# Reading a nanobody interface on a PadR regulator

The target is a PadR family transcriptional regulator from Chloroflexota, or possibly one domain of it.

Target sequence: MSKRRLPLEQTLLGFLMQEPMHGYDMHQQVEAELGQVWYMGISNIYGALKRLEQSDQVESTLVPQEGRPPRKVYQITPAGEQSFMDWLRQPVPVIREMRVEFPTKLYFFRALDLQGVDDLITAQEAVCREHVERLEHKAAQCAPHDINQLVFDFRRRQIEAIIDWLPTCGEEI

Starting nanobody: QVQLQESGGGLVQPGGSLRLSCAASGTNVSTRVMGWYRQAPGKERELVASIRARGGLIYAESVEGRFTISRDNVKNTLYLQMNSLKPEDTAMYYCRDVFTDSWGQGTQVTVSS

The site is largely helical and gathers target residues L16 to P20, Q75 to R89 in part, and A111 to L114. At the start, the binder's CDR2 lies along target M17 to E19, CDR3 meets nonpolar side chains around M85, and CDR1 reaches M17 and D113. Numbering runs sequentially along each chain and follows no antibody scheme.

All structures and outcomes here are computed predictions, untested by experiment. Each step mutates the running best, initially the starting nanobody, and is compared with it.

## Step 1: R52Y

Q: What happens when tyrosine replaces R52 in the binder's CDR2?

A: R52Y ranks far worse. The arginine rests against target M17, Q18 and E19 and forms a salt bridge with E81, whereas the variant cannot be placed reliably. Losing the charge or adding a rigid ring could be responsible.

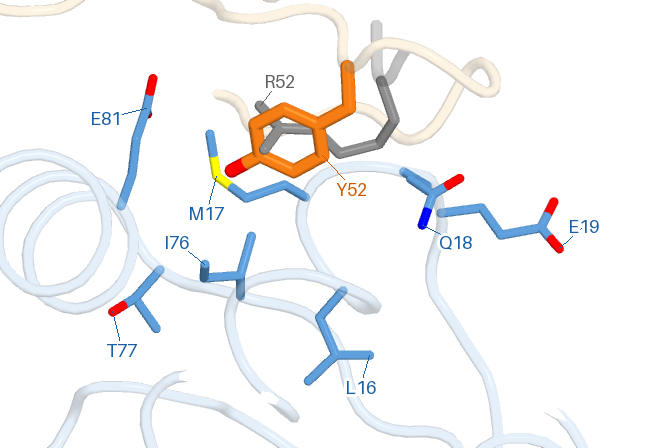
R52Y beside target M17, E19 and E81, with the old side chain gray, the new one orange and target residues blue. Throughout, dashed lines are the polar contacts of just the one model drawn; some don't hold up in repeat predictions, and the text doesn't count them.

## Step 2: A53S+G56I

Q: How does CDR2 take a hydroxyl at 53 and a branched side chain at 56?

A: The calculation disfavors the pair. Originally, binder A53 hydrogen-bonds to target M17, backbone to backbone, and G56 grazes Q18 to P20. The variant sits differently, with S53 hydrogen-bonding to target E136 and I56 against E133. New contacts need not make a better interface.

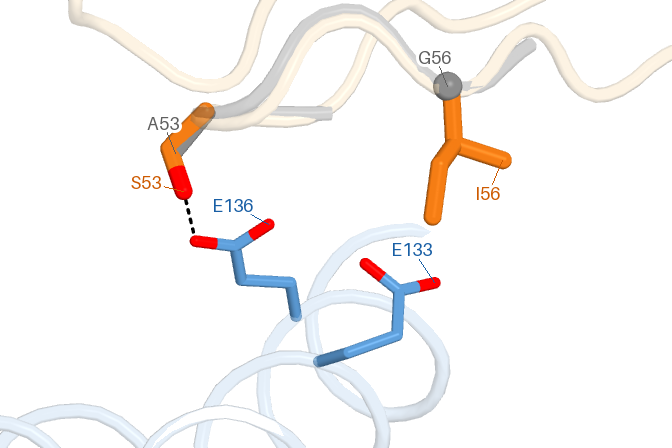
A53S+G56I near target E133 and E136, with the old binder superimposed on the new pose.

## Step 3: R52F+R96Q

Q: What if two binder arginines, in CDR2 and CDR3, become neutral?

A: This variant is predicted to bind far more weakly, and its position is uncertain. Phenylalanine cannot reproduce the salt bridge from R52 to target E81. R96 only skims target E81, Q82 and M85, though its charge might still matter. The two effects cannot be separated.

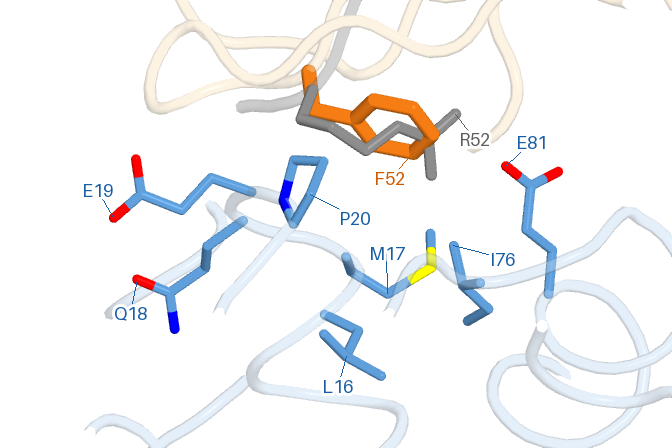
R52F overlaid on the earlier pose, near target M17, E19 and E81.

## Step 4: G56E+V98L

Q: What comes of an acid in CDR2 and a longer aliphatic side chain in CDR3?

A: Together they are computed to be strongly unfavorable, leaving no dependable pose. Binder G56 lies near target E19, which might repel a glutamate. V98 leans on target M85, where leucine might be crowded. Either could explain the loss.

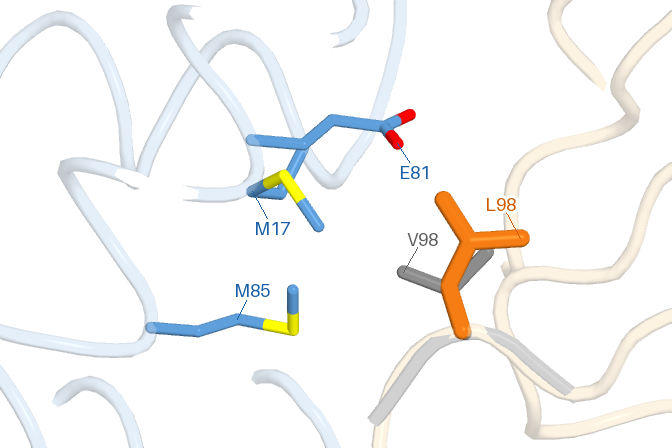
V98L overlaid on the earlier pose, beside target M17, E81 and M85.

## Step 5: V33I

Q: What does one extra methylene do in CDR1?

A: V33I is predicted to impair binding severely. Binder V33 nestles against target M17, but the isoleucine variant has no convincing placement. Since the chemistry hardly changes, a tight limit on space is a reasonable inference.

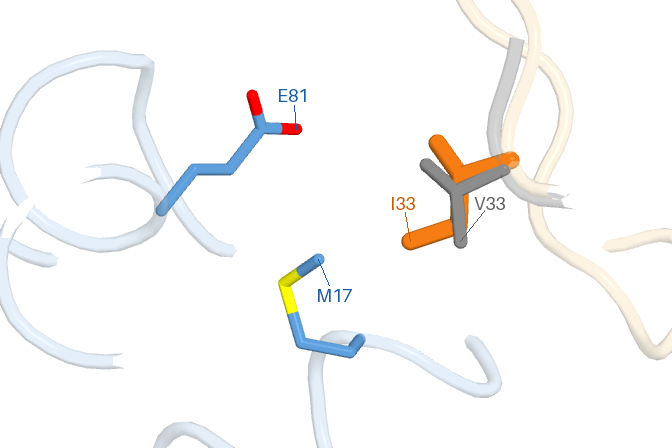
V33I overlaid on the earlier pose, with target M17 and E81.

## Step 6: I58M

Q: How does flexible methionine compare with branched isoleucine at 58 in CDR2?

A: I58M ranks worse. Binder I58 lies against target Q75, while M58 meets H137 in a different pose. Isoleucine's shape may help hold the original arrangement.

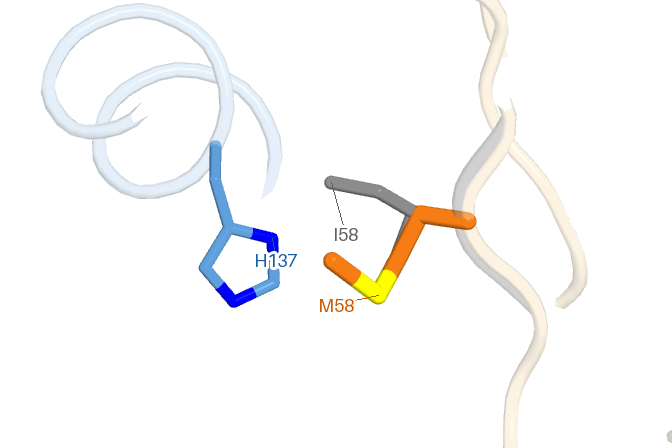
I58M near target H137, with the old binder superimposed on the new pose.

## Step 7: R54K

Q: Does it matter which positive residue occupies 54 in CDR2?

A: Yes, R54K is predicted to bind more tightly and becomes the running best. Lysine keeps arginine's packing and hydrogen bonds with target Q18, including the link between backbones, and adds contact with E19. Next door, binder A53 gains a main-chain hydrogen bond to Q18. The slimmer side chain may let the loop settle closer while keeping a positive charge near acidic E19.

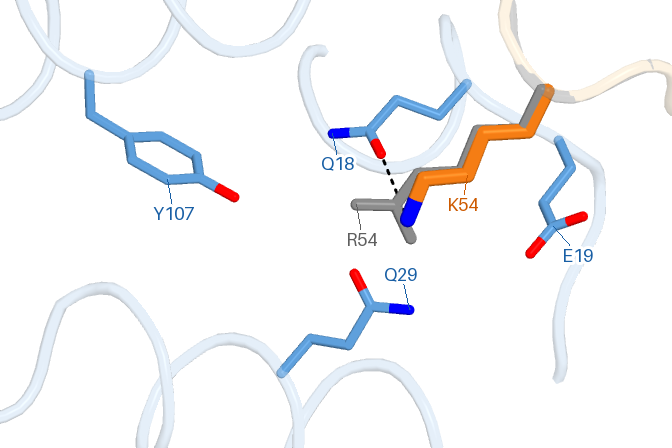
R54K with target Q18, E19, Q29 and Y107.

## Step 8: R52G+K54R

Q: What follows if binder position 52 loses its side chain and 54 returns to arginine?

A: The calculation strongly disfavors the combination, and no trustworthy pose emerges. K54R undoes the previous gain. Glycine also cannot supply R52's salt bridge to target E81 or its packing against M17, Q18, E19 and now I76, which probably deepens the loss.

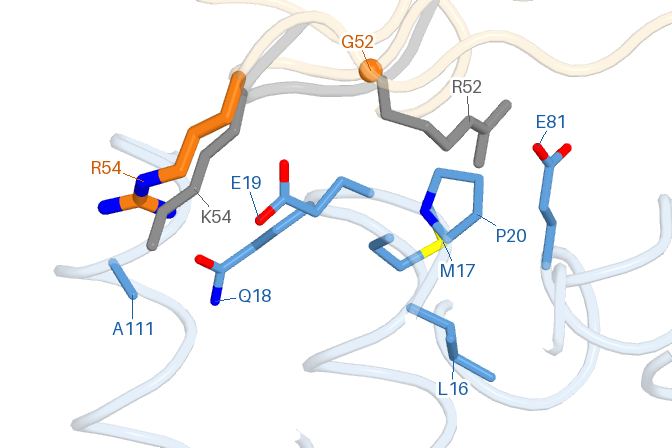
R52G+K54R overlaid on the earlier pose, near target M17, Q18, E19 and E81.

## Step 9: Y59W

Q: How does a larger aromatic ring fare at the end of CDR2?

A: Y59W ranks far worse. Both tyrosine and tryptophan merely brush target Q75, so the contacts do not explain this result.

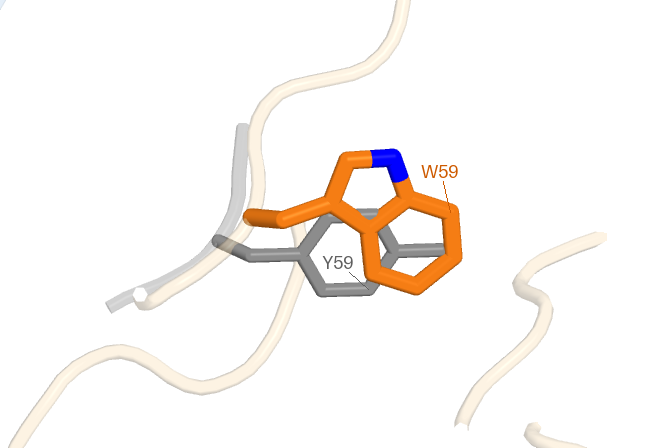
Y59W, with no target residue near enough to be drawn.

## Step 10: R52L

Q: What does an aliphatic residue do at binder position 52?

A: R52L is predicted to bind more weakly. Leucine retains contact with target Q18 and E19 and picks up P20, but gives up M17, I76 and the E81 salt bridge. Binder V98 also shifts from target M85 to E81. A shorter, branched side chain may lack the reach this position needs.

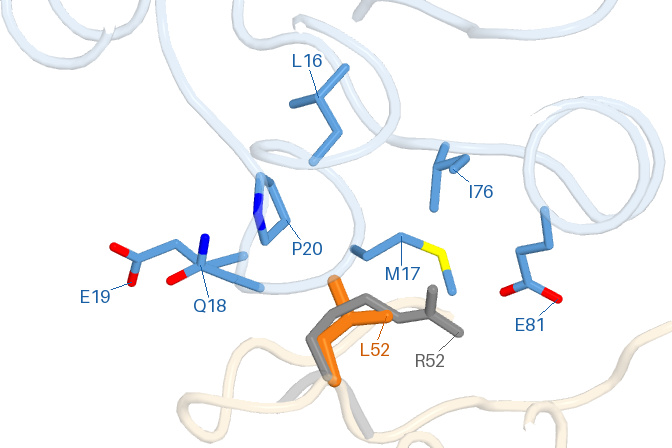
R52L among target M17, Q18, E19, P20, I76 and E81.

## Step 11: A53D+I58L

Q: Suppose CDR2 takes aspartate at 53 and leucine at 58: what then?

A: Predicted binding is greatly impaired, and the complex is poorly defined. Binder A53 hydrogen-bonds to the backbones of target M17 and Q18, a close approach that may leave little room or water for a carboxylate. Leucine could also alter the fit against target Q75, so the cause stays open.

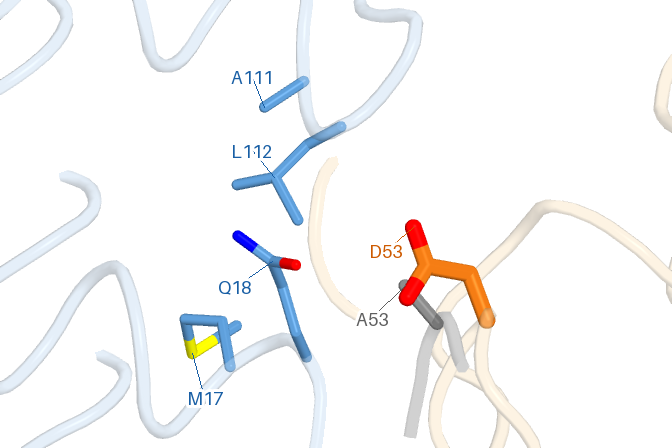
A53D overlaid on the earlier pose, near target M17, Q18, A111 and L112.

## Step 12: A53F

Q: And what about phenylalanine alone at binder position 53?

A: A53F is computed to be highly unfavorable. With no reliable pose, the ring's contacts are unknown. Its bulk plausibly keeps the loop too far from target M17 and Q18 for alanine's backbone hydrogen bonds to survive.

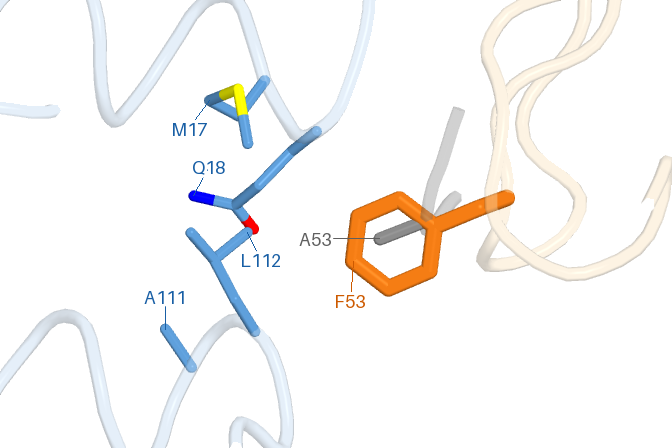
A53F with target M17, Q18, A111 and L112.

## Step 13: I58V+V98L

Q: What results from shortening binder residue 58 while lengthening 98?

A: The pair ranks far worse and finds no clear placement. Valine may reach target Q75 less well, or leucine may fit poorly against M85. V98L appears in the large loss of step 4 too, but is never tested alone.

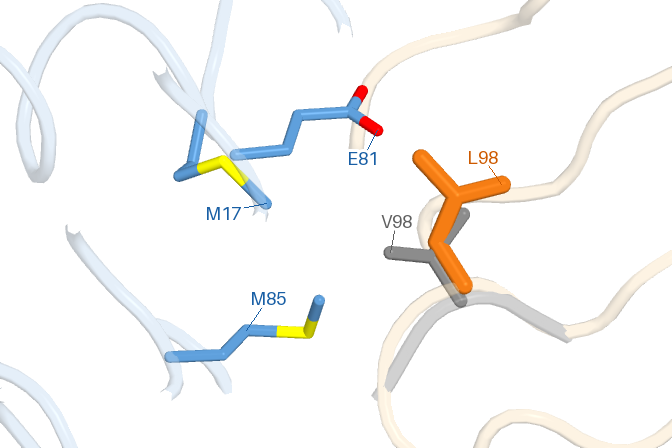
V98L superimposed on the earlier pose, near target M17, E81 and M85.

## Step 14: R52Y

Q: How does tyrosine at 52 behave now that the binder carries K54?

A: Again the calculation strongly disfavors R52Y. No credible arrangement replaces arginine's packing and its salt bridge to target E81. The ring seems ill suited here with either residue at 54.

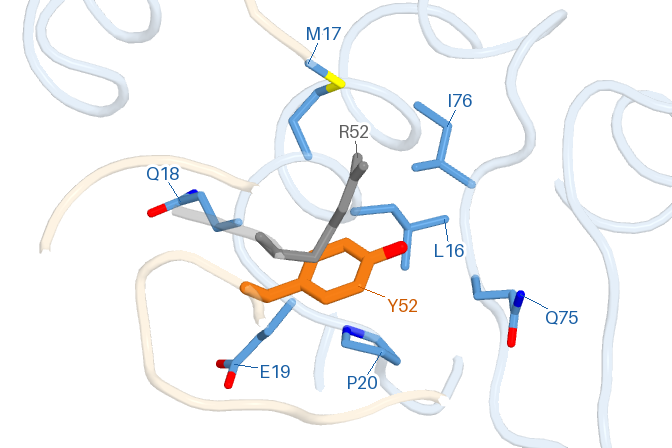
R52Y beside target M17, Q18, E19, Q75 and I76.

## Step 15: R32Y+G55Y

Q: What do tyrosines bring at 32 in CDR1 and 55 in CDR2?

A: They are predicted to weaken binding greatly, and the pose becomes uncertain. Binder R32 donates a hydrogen bond to the backbone of target D113, which tyrosine may not reproduce. G55 hardly meets target Q18, but glycine might permit a turn that larger residues strain. Neither mutation is isolated.

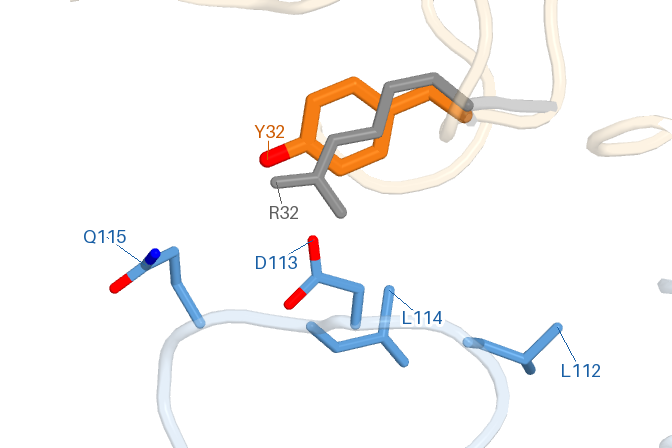
R32Y overlaid on the earlier pose, by target L112, D113, L114 and Q115.

## Step 16: T31R+R52M

Q: What if CDR1 gains an arginine while CDR2 trades one for methionine?

A: The pair is predicted to improve binding and becomes the running best, retaining K54. Binder T31 only grazes target D113, whereas R31 hydrogen-bonds to the backbone of A111. M52 lies against target M17 and E19, without the salt bridge or the Q18 and I76 contacts. Meanwhile, binder R32 loses its bond to D113, and V98 moves from target M85 to E81.

The salt bridge is therefore dispensable in this setting. Unbranched methionine may imitate arginine's flexible stem while R31 supplies a new anchor, but neither can be credited alone.

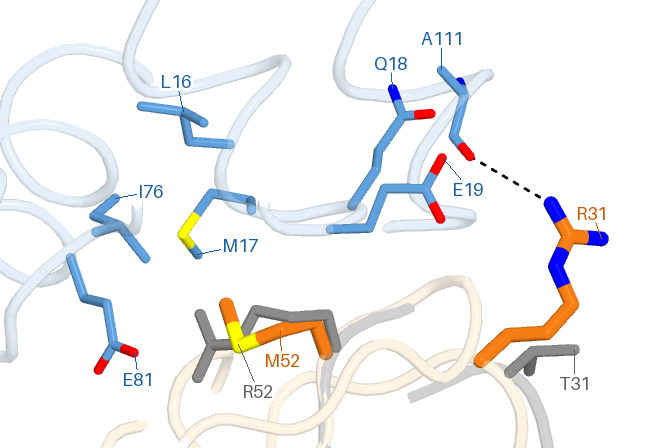
T31R+R52M with target M17, E19, E81 and A111.

## Step 17: F99G

Q: What is the effect of removing the ring at 99 in CDR3?

A: F99G ranks far worse and yields no dependable complex. Binder F99 sits among target M17, M85, L112 and L114, while its backbone hydrogen-bonds to R89. Glycine probably leaves that hydrophobic patch uncovered and loosens the loop.

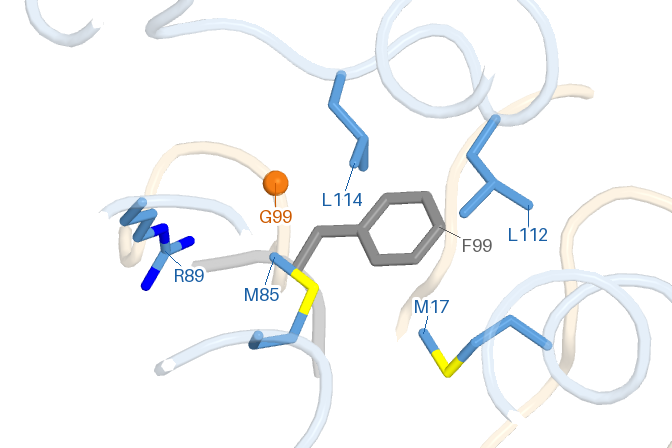
F99G among target M17, M85, R89, L112 and L114.

## The resulting design

The overall best is the design from step 16, carrying T31R+R52M+R54K. It ranks far better than the start, and its interface is predicted with confidence.

Final sequence: QVQLQESGGGLVQPGGSLRLSCAASGTNVSRRVMGWYRQAPGKERELVASIMAKGGLIYAESVEGRFTISRDNVKNTLYLQMNSLKPEDTAMYYCRDVFTDSWGQGTQVTVSS

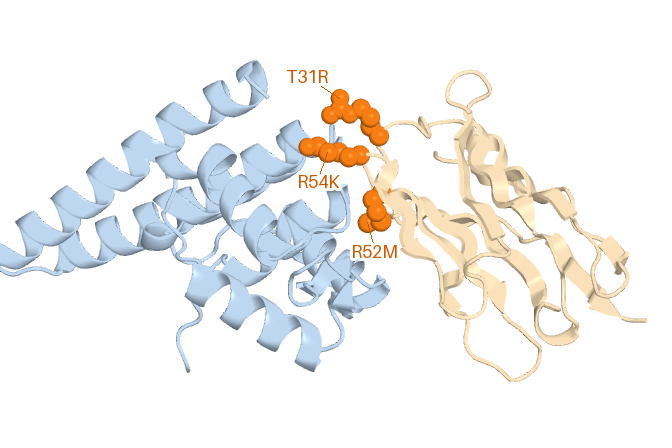
The final complex, with the target pale blue, the binder pale orange and the side chains of T31R+R52M+R54K as orange spheres.

## What this target wants from a binder

The predictions favor a CDR2 whose backbone pairs with target M17 and Q18, with small alanine at 53 and lysine at 54 beside E19. At 52 they appear to favor a long, flexible side chain that reaches M17: arginine, or methionine accompanied by R31 bonding to the backbone of target A111.

They also favor covering the target's hydrophobic patch of M17, M85, L112 and L114 with binder F99. Around it, the preferred design keeps aliphatic residues: V33 on target M17, framework L47 on P78, I58 on Q75 and V98 on E81.

The single mutations argue against tyrosine or leucine at binder position 52, a bulky ring at 53, isoleucine at 33, methionine at 58, tryptophan at 59 and glycine at 99. The case against leucine at 98, or against replacing G55 and G56, is less certain because it rests on paired mutations. Even conservative swaps can move predicted binding in either direction here, so side-chain shape deserves as much attention as chemical class.